Mutating a minibinder against POP5

The target is ribonuclease P/MRP protein subunit POP5 from Osteoglossocephalai.

Target sequence: MVRLKSRYLLCEVCVSDRSNLLLLDDRAIYTATKAAVARAHGDYGAALSSLGFSVKYLNAHTGIVFLRCRKSHYRLIWSALPFIASLENRGQRVPCFLNCLHVGGTIRTCQKYLVRYNTQQLHRMLPFCQSEAERSEIRKSLLSCTLKKEADDVDEEEDD

Starting binder sequence: DVEEEIRELRREHREMDDALYEEFLRLLAKSSSPRERVLIRIKYAQTAARMMFEMLEAEDRIEREARRQ

This is the structural model for those sequences.
């Protein structure tokens, strides 16, 4: 009897320029991951890990990535992710890295983790904003994002 | 047809995700403080996460039921 149990890798794509997230797609992640596995574990390890491997989801606005692997080979992929230093889409190379937030056996446990992770991010950010009182630094960070600056100016014309 | 059902599910999700992102941008434009912006960003992240996983669970259900037949 063949048992095809899955493992899910919940990841976040970290880029220095968040506008570059819009350049990414599932194929870029799939290709970079397979290349990283081949570098770390050889062609045999890449062939084994490719069985049942898929990029289930990428959110280009948040950078959240959801990977599905076979339980028997997920460690080959999981251990190779840190070696990803860039993604390529249509000849453009985007420097980045993947942060693996959680390895789960079900979609539901991954959801529970991400909700908790986001809540923890809130706890880390709120005291910093209050105690530091560096609103200008936060404002500068937000204004460096062209999309967010254009959204703040609702009635203005499109640029970029 | 299973593939068409999944394609429709993903199309509907993309429409909802685009609408969510536009609402997030609208709320940020109205924000007057850094603390409020942090809360808006976290609320967006939580809502986006819920929508993503609801879509993934629905897709998984469709695939499992197709294998039964």
């Amino acid at each position: 009897m063949v048992r095809l149990k899955s493992r899910y890798l919940l990841c976040e794509v970290c880029v220095s320029d968040r506008s570059n997230l819009l350049l990414l797609d599932d194929r870029a992640i799939y290709t970079a991951t397979k290349a990283a596995v081949a570098r770390a574990h050889g062609d045999y390890g890449a062939a084994l890990s490719s069985l049942g491997f898929s990029v289930k989801y990428l959110n280009a606005h948040t950078g959240i990535v959801f990977l599905r692997c076979r339980k028997s080979h997920y460690r080959l992929i999981w251990s190779a992710l840190p070696f990803i230093a860039s993604l390529e889409n249509r000849g453009q190379r985007v420097p980045c890295f993947l942060n693996c937030l959680h390895v789960g056996g079900t979609i539901r446990t991954c959801q529970k983790y991400l909700v908790r992770y986001n809540t923890q991010q809130l706890h880390r950010m709120l005291p910093f904003c209050q105690s530091e009182a560096e609103r200008s630094e936060i404002r500068k960070s937000l204004l460096s994002c062209t999309l967010k600056k254009e959204a703040d100016d609702v009635d203005e014309e499109e640029d970029d | 047809d299973v593939e068409e059902e999944i394609r429709e599910l993903r199309r509907e999700h993309r429409e909802m995700d685009d609408a969510l992102y536009e609402e997030f941008l609208r709320l940020l434009a109205k924000s007057s403080s850094p603390r409020e912006r942090v809360l808006i960003r976290i609320k967006y992240a939580q809502t986006a996460a819920r929508m993503m996983f609801e879509m993934l669970e629905a897709e998984d259900r469709i695939e499992r039921e197709a294998r039964r037949q």

All structures and binding outcomes described here are computed predictions, and none has been measured.

Trial 1. With Ala49Glu/Glu57Ala in the binder's second helix, computed binding goes down sharply from the starting design. Glu49 keeps alanine's contact with target Leu114 and adds a hydrogen bond to target Asn118, while Ala57 lets go of target Ile107. The binder shifts, losing hydrogen bonds elsewhere. A charge beside a leucine may be costly, but either mutation could be responsible.

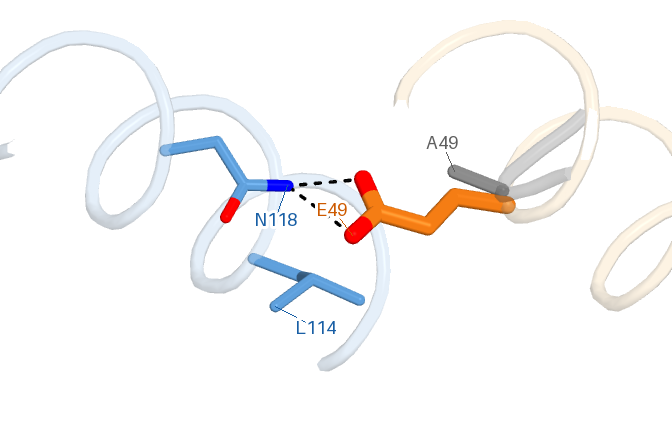
Ala49Glu near target Leu114 and Asn118, with the old side chain gray, the new one orange and target residues blue. Throughout, dashed lines are the polar contacts of just the one model drawn; the text goes by what most predictions agree on, which may be fewer bonds.

Trial 2. Tyr21His/Arg41Leu changes both helices and is expected to give a much weaker binder. His21 stays against target His61 and gains a hydrogen bond to it, while Leu41 loses arginine's marginal contact with target Leu142. The pose moves, and the first helix's hydrogen bonds to target Lys56, Tyr57 and Asn59 break, though binder Asp17 finds a new one to Tyr57.

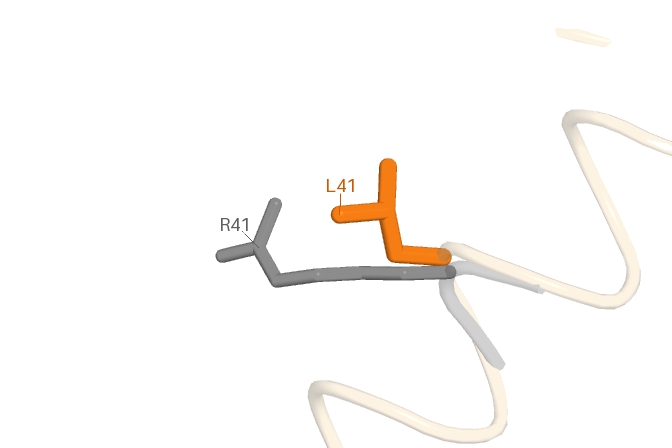
Arg41Leu, with no target residue near enough to draw.

Trial 3. Asp17Glu, in the first helix, underperforms in silico. The longer acid keeps the hydrogen bond to target Asn59 and also bonds to target Tyr57, which loses its bond with binder His13. The extra reach may simply trade polar partners while adding flexibility.

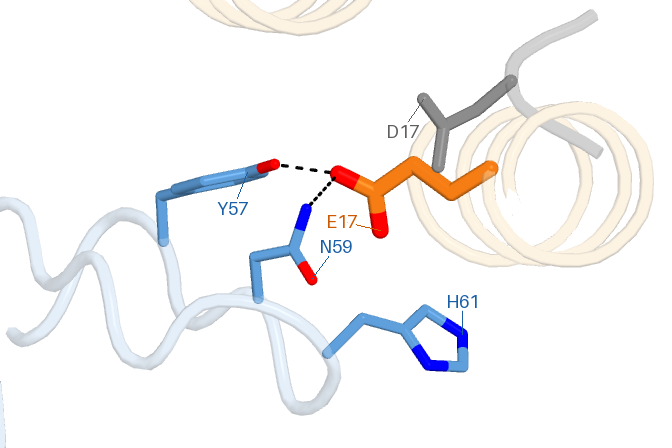
Asp17Glu beside target Tyr57, Asn59 and His61.

Trial 4. Tyr21Phe/Val38Ile makes the modelled interaction much weaker. Position 21 still rests against target His61, and position 38, early in the second helix, against target Met125. However, the binder moves, and its Gln46 loses hydrogen bonds to target Val115 and Asn118. The local contacts do not reveal which mutation is responsible.

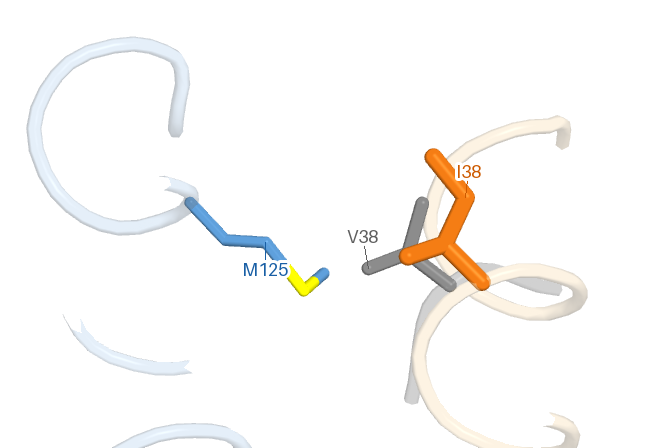
Val38Ile next to target Met125.

Trial 5. With Ala29Met/Met52Phe, the modelled interface deteriorates greatly. Binder position 29 has no lasting target contact in either form. At 52, methionine lies against target Tyr57 and Ile64, whereas phenylalanine meets Tyr57 and Phe66. The pose shifts and binder His13 leaves that tyrosine, perhaps because a rigid ring fits less easily than a flexible chain.

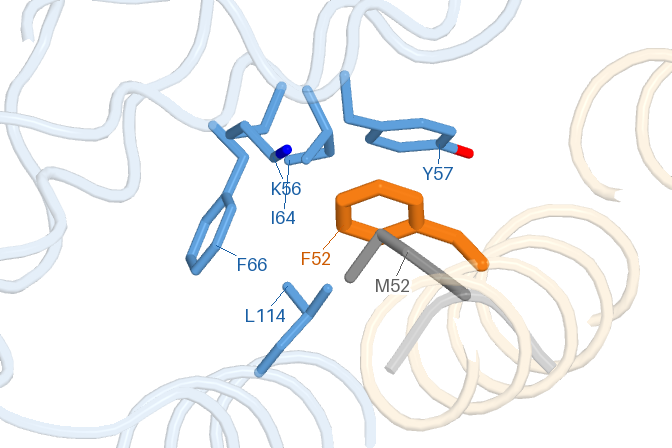
Met52Phe among target Lys56, Tyr57, Ile64, Phe66 and Leu114.

Trial 6. Asp17Tyr sends computed binding far down. Tyrosine preserves the hydrogen bond to target Asn59 and leans against that residue, but the binder repositions and its Gln46 loses bonds to target Val115 and Thr119. The ring may be too bulky for the original arrangement.

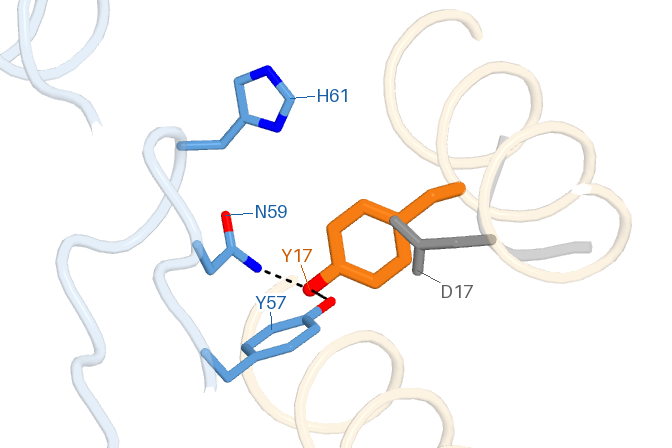
Asp17Tyr with target Tyr57, Asn59 and His61.

Trial 7. Leu28Arg, in the first helix, is expected to make a weaker binder. Neither side chain engages the target consistently, yet the pose changes and binder Gln46 loses hydrogen bonds to target Val115 and Asn118. The effect looks indirect, possibly through how the binder's helices fit together.

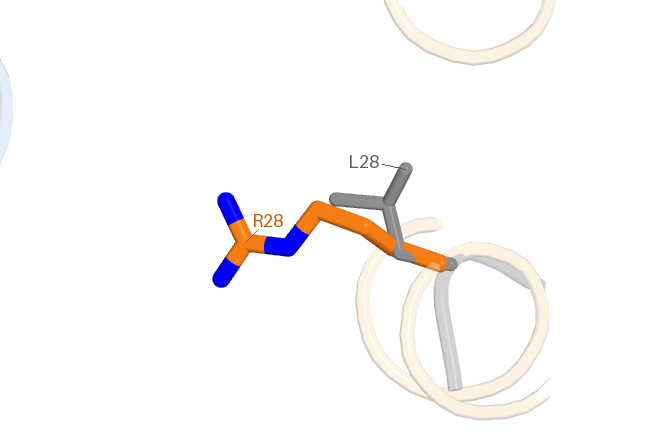
Leu28Arg, with no target residue close enough to show.

Trial 8. Leu25Ile/Leu28Asn underperforms in silico. These first-helix positions lack stable target contacts before and after, but the binder shifts and its Asp17 loses the bond to target Asn59. Both replacements favor helices less than leucine does, which could contribute.

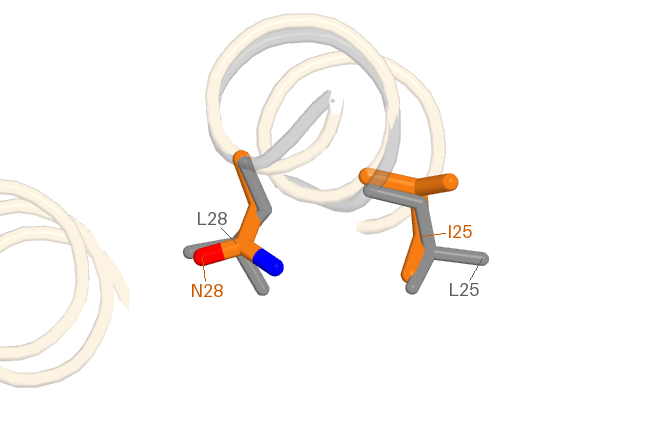
Leu25Ile/Leu28Asn, with no target residue in drawing range.

Trial 9. With Leu56Tyr, in the second helix, the modelled interaction gets much weaker. Leucine nestles among target Lys56, Tyr57, Phe66 and Ile107. The variant cannot be placed reliably, so its contacts are unknown, but a larger ring with a polar tip plausibly fits this mostly hydrophobic site poorly.

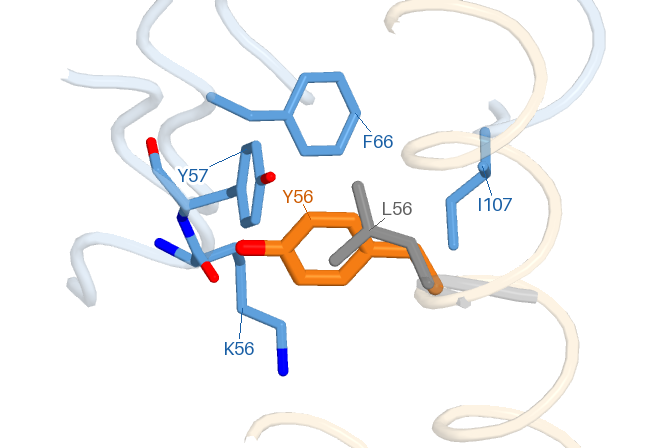
Leu56Tyr overlaid on the earlier pose, among target Lys56, Tyr57, Phe66 and Ile107.

Trial 10. His13Trp, in the first helix, leaves computed binding about level. Histidine touches and hydrogen-bonds to target Tyr57, while tryptophan finds no steady partner. Binder Arg10 also loses its bond to the backbone of target Lys56, so these contacts appear dispensable. The starting design remains the running best.

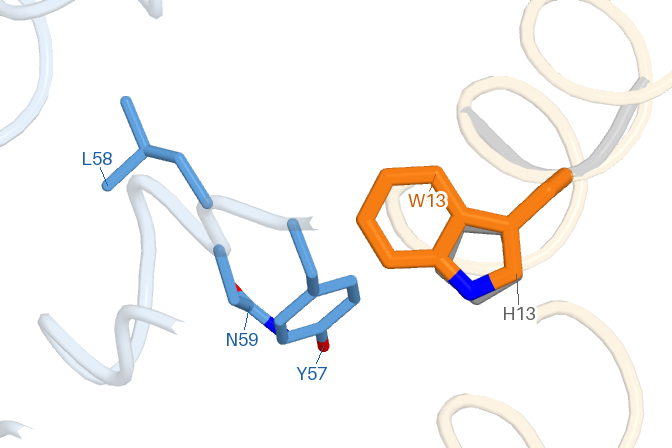
His13Trp near target Tyr57, Leu58 and Asn59.

Trial 11. With Gln46Met/Phe53Tyr, in the second helix, the modelled interface improves, giving a new running best. Glutamine's hydrogen bonds to target Val115, Asn118 and Thr119 give way to methionine lying against target Asn118, Leu122, Ser141 and Cys145. The ring at 53 keeps target Ile107 and Gln111, leaves Phe66, Cys110 and Leu114, and picks up Arg108. As the pose shifts, binder Lys43 gains a salt bridge to target Glu137 and binder Glu63 loses one to target Arg68. Methionine may suit the space between target helices, and tyrosine its more polar surroundings, but their contributions cannot be separated.

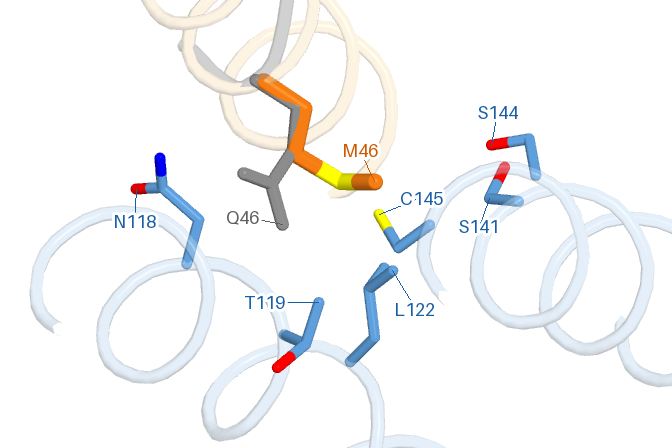
Gln46Met among target Asn118, Thr119, Leu122, Ser141 and Cys145.

Trial 12. Arg10Gln/Arg67Glu lowers computed binding relative to the new running best. Gln10 removes a positive charge near target Lys56 but also drops the hydrogen bond to its backbone. Binder position 67 has no persistent contact either way. Bonds to target Tyr57 and His61 disappear too, perhaps outweighing any relief from repulsion.

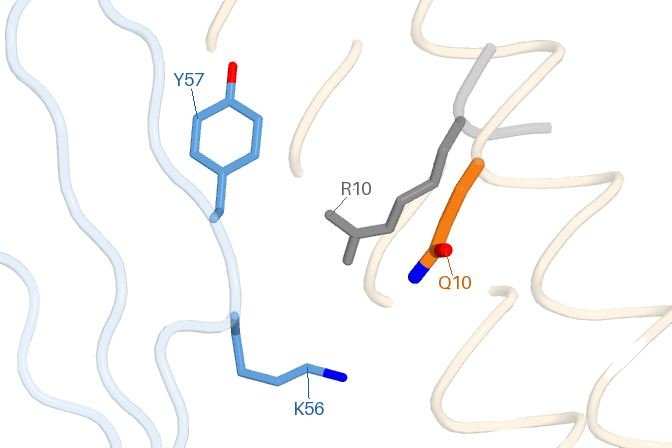
Arg10Gln beside target Lys56 and Tyr57.

Trial 13. Ala45Leu, in the second helix, outperforms the running best in silico and is carried forward. Alanine only grazes target Asn118, whereas leucine sits against it. The binder resettles, bringing its Arg41, Met46 and Met52 against target Leu122, Val115 and Leu114, respectively. Closer packing along this target helix seems to outweigh the hydrogen bonds that the binder's first helix loses.

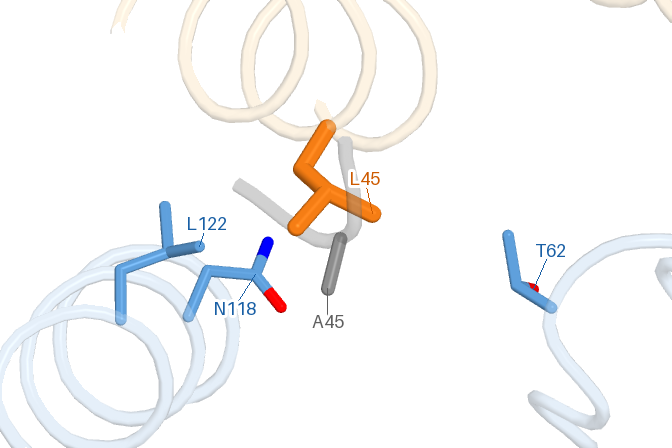
Ala45Leu with target Thr62, Asn118 and Leu122.

Trial 14. Arg10Lys/Arg50Asp leaves the modelled interaction essentially unchanged and is not kept. Binder Arg10 now has a salt bridge to target Asp26, which lysine preserves while bonding to the backbone of target Val55. Asp50 turns a glancing contact with target Gln111 into a hydrogen bond and pairs with target Lys149. The cost of shedding water may offset these polar gains.

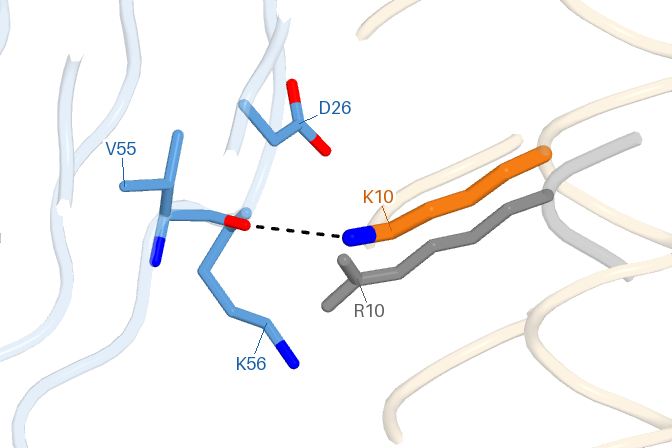
Arg10Lys near target Asp26, Val55 and Lys56.

Trial 15. The Tyr53Trp/Met55Trp variant is expected to be a much weaker binder. Trp53 meets the same target residues as tyrosine: Ile107, Arg108 and Gln111. Binder Met55 rests against target Tyr57, but tryptophan there only brushes Tyr57 and neighboring Lys56. That lost packing is a plausible cause, though neither mutation is tested alone.

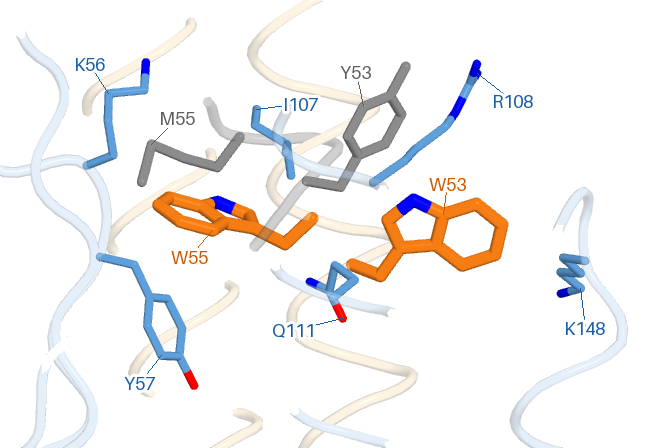
Tyr53Trp/Met55Trp with target Lys56, Tyr57, Ile107, Arg108 and Gln111.

Trial 16. Arg41Leu performs about as well as the running best in silico and is set aside. Both side chains touch target Leu122, suggesting that arginine's hydrocarbon stem already does what leucine can. Nearby, binder Val38 loses contact with target Met125.

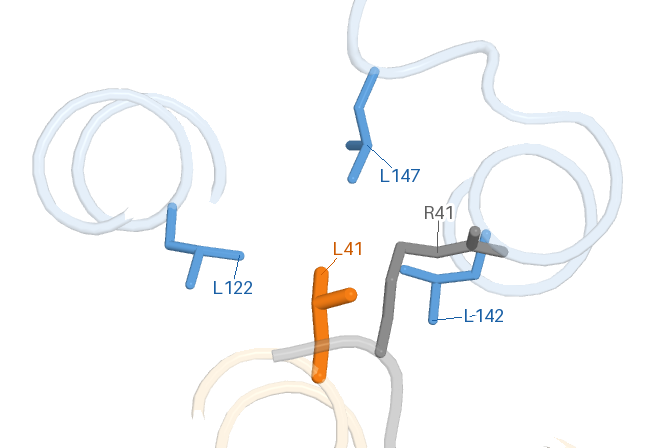
Arg41Leu near target Leu122, Leu142 and Leu147.

Trial 17. With Val38Ile, computed binding goes up, and the mutation joins the running best. Isoleucine keeps valine's contact with target Met125 and reaches target Ile138, probably filling a hydrophobic gap. The backbone of binder Leu45 also gains a hydrogen bond to target Asn118. The contrast with trial 4 could reflect the absence of Tyr21Phe or the mutations adopted since.

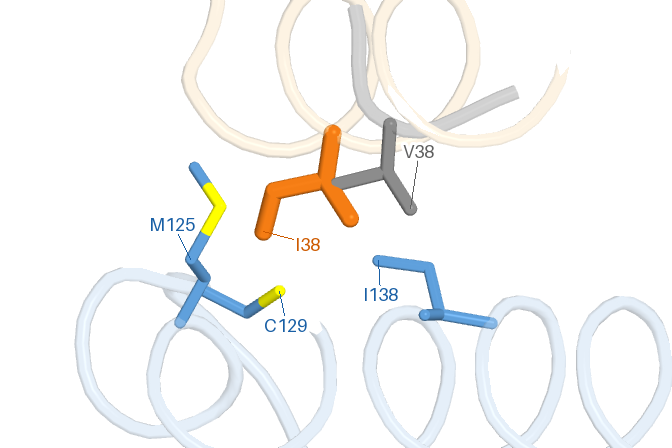
Val38Ile among target Met125, Cys129 and Ile138.

Trial 18. Asp17Trp makes the modelled interface deteriorate severely. Aspartate now hydrogen-bonds to target Tyr57, while tryptophan bonds to target Asn59 and lies against it and His61. Binder Leu45 loses its backbone bond to target Asn118, and binder Met46 its contact there. Bulk at 17 again seems to disturb the other helix's fit.

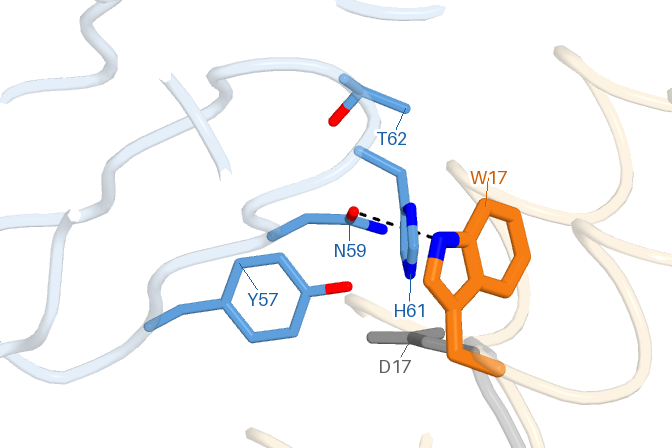
Asp17Trp beside target Tyr57, Asn59, His61 and Thr62.

Trial 19. Arg41Leu, now alongside binder Ile38, makes no appreciable difference to computed binding. Leucine reproduces arginine's contacts with target Leu122 and Met125, while binder Leu45 loses its packing against target Asn118. The charge appears unnecessary, but removing it brings no gain, so arginine stays.

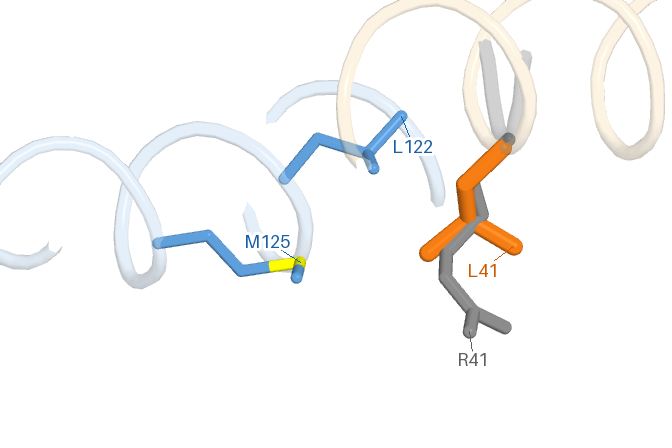
Arg41Leu against target Leu122 and Met125.

The overall best design carries Val38Ile/Ala45Leu/Gln46Met/Phe53Tyr. Its interface is confidently predicted, and it is expected to be a much stronger binder than the starting design.

Final binder sequence: DVEEEIRELRREHREMDDALYEEFLRLLAKSSSPRERILIRIKYLMTAARMMYEMLEAEDRIEREARRQ

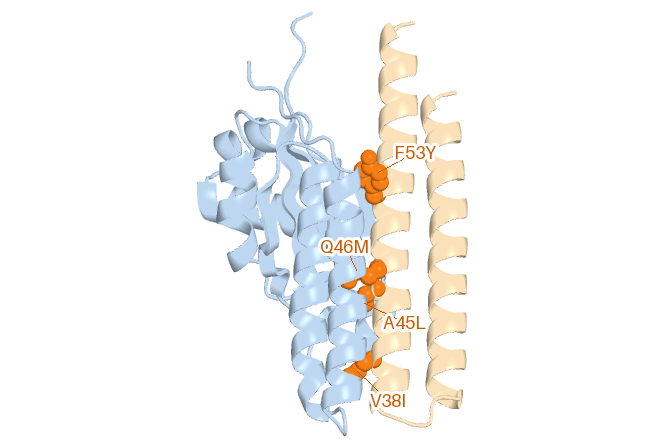
The final complex, with the target pale blue, the binder pale orange and the mutated side chains as orange spheres.

The predictions favor a largely hydrophobic second helix fitted closely against POP5's helices. Binder Ile38 reaches target Met125 and Ile138, and binder Leu45 covers target Asn118 and Leu122. Each of these aliphatic enlargements helps as a single mutation. Flexible Met46, against target Val115, Asn118 and Cys145, is favored jointly with aromatic Tyr53, which lies on target Ile107 and Gln111 and hydrogen-bonds to Arg108.

Over the target's strands, the predictions favor nonaromatic hydrophobic side chains: binder Met52 and Met55 on target Tyr57, and binder Leu56 by target Phe66. Polar contacts border this core, with the binder's short Asp17 bonding to target Tyr57, its Arg10 pairing with target Asp26, and its Glu59 and Glu63 pairing with target Lys56.

The predictions argue against enlarging binder Asp17, putting tyrosine at 56 or making Leu28 polar, even though it lies outside the interface. Larger rings at 52, 53 and 55 and a charge at 49 also look unfavorable, though only paired mutations support this. An added hydrogen bond or salt bridge is no guarantee of better computed binding, especially when contacts elsewhere are lost.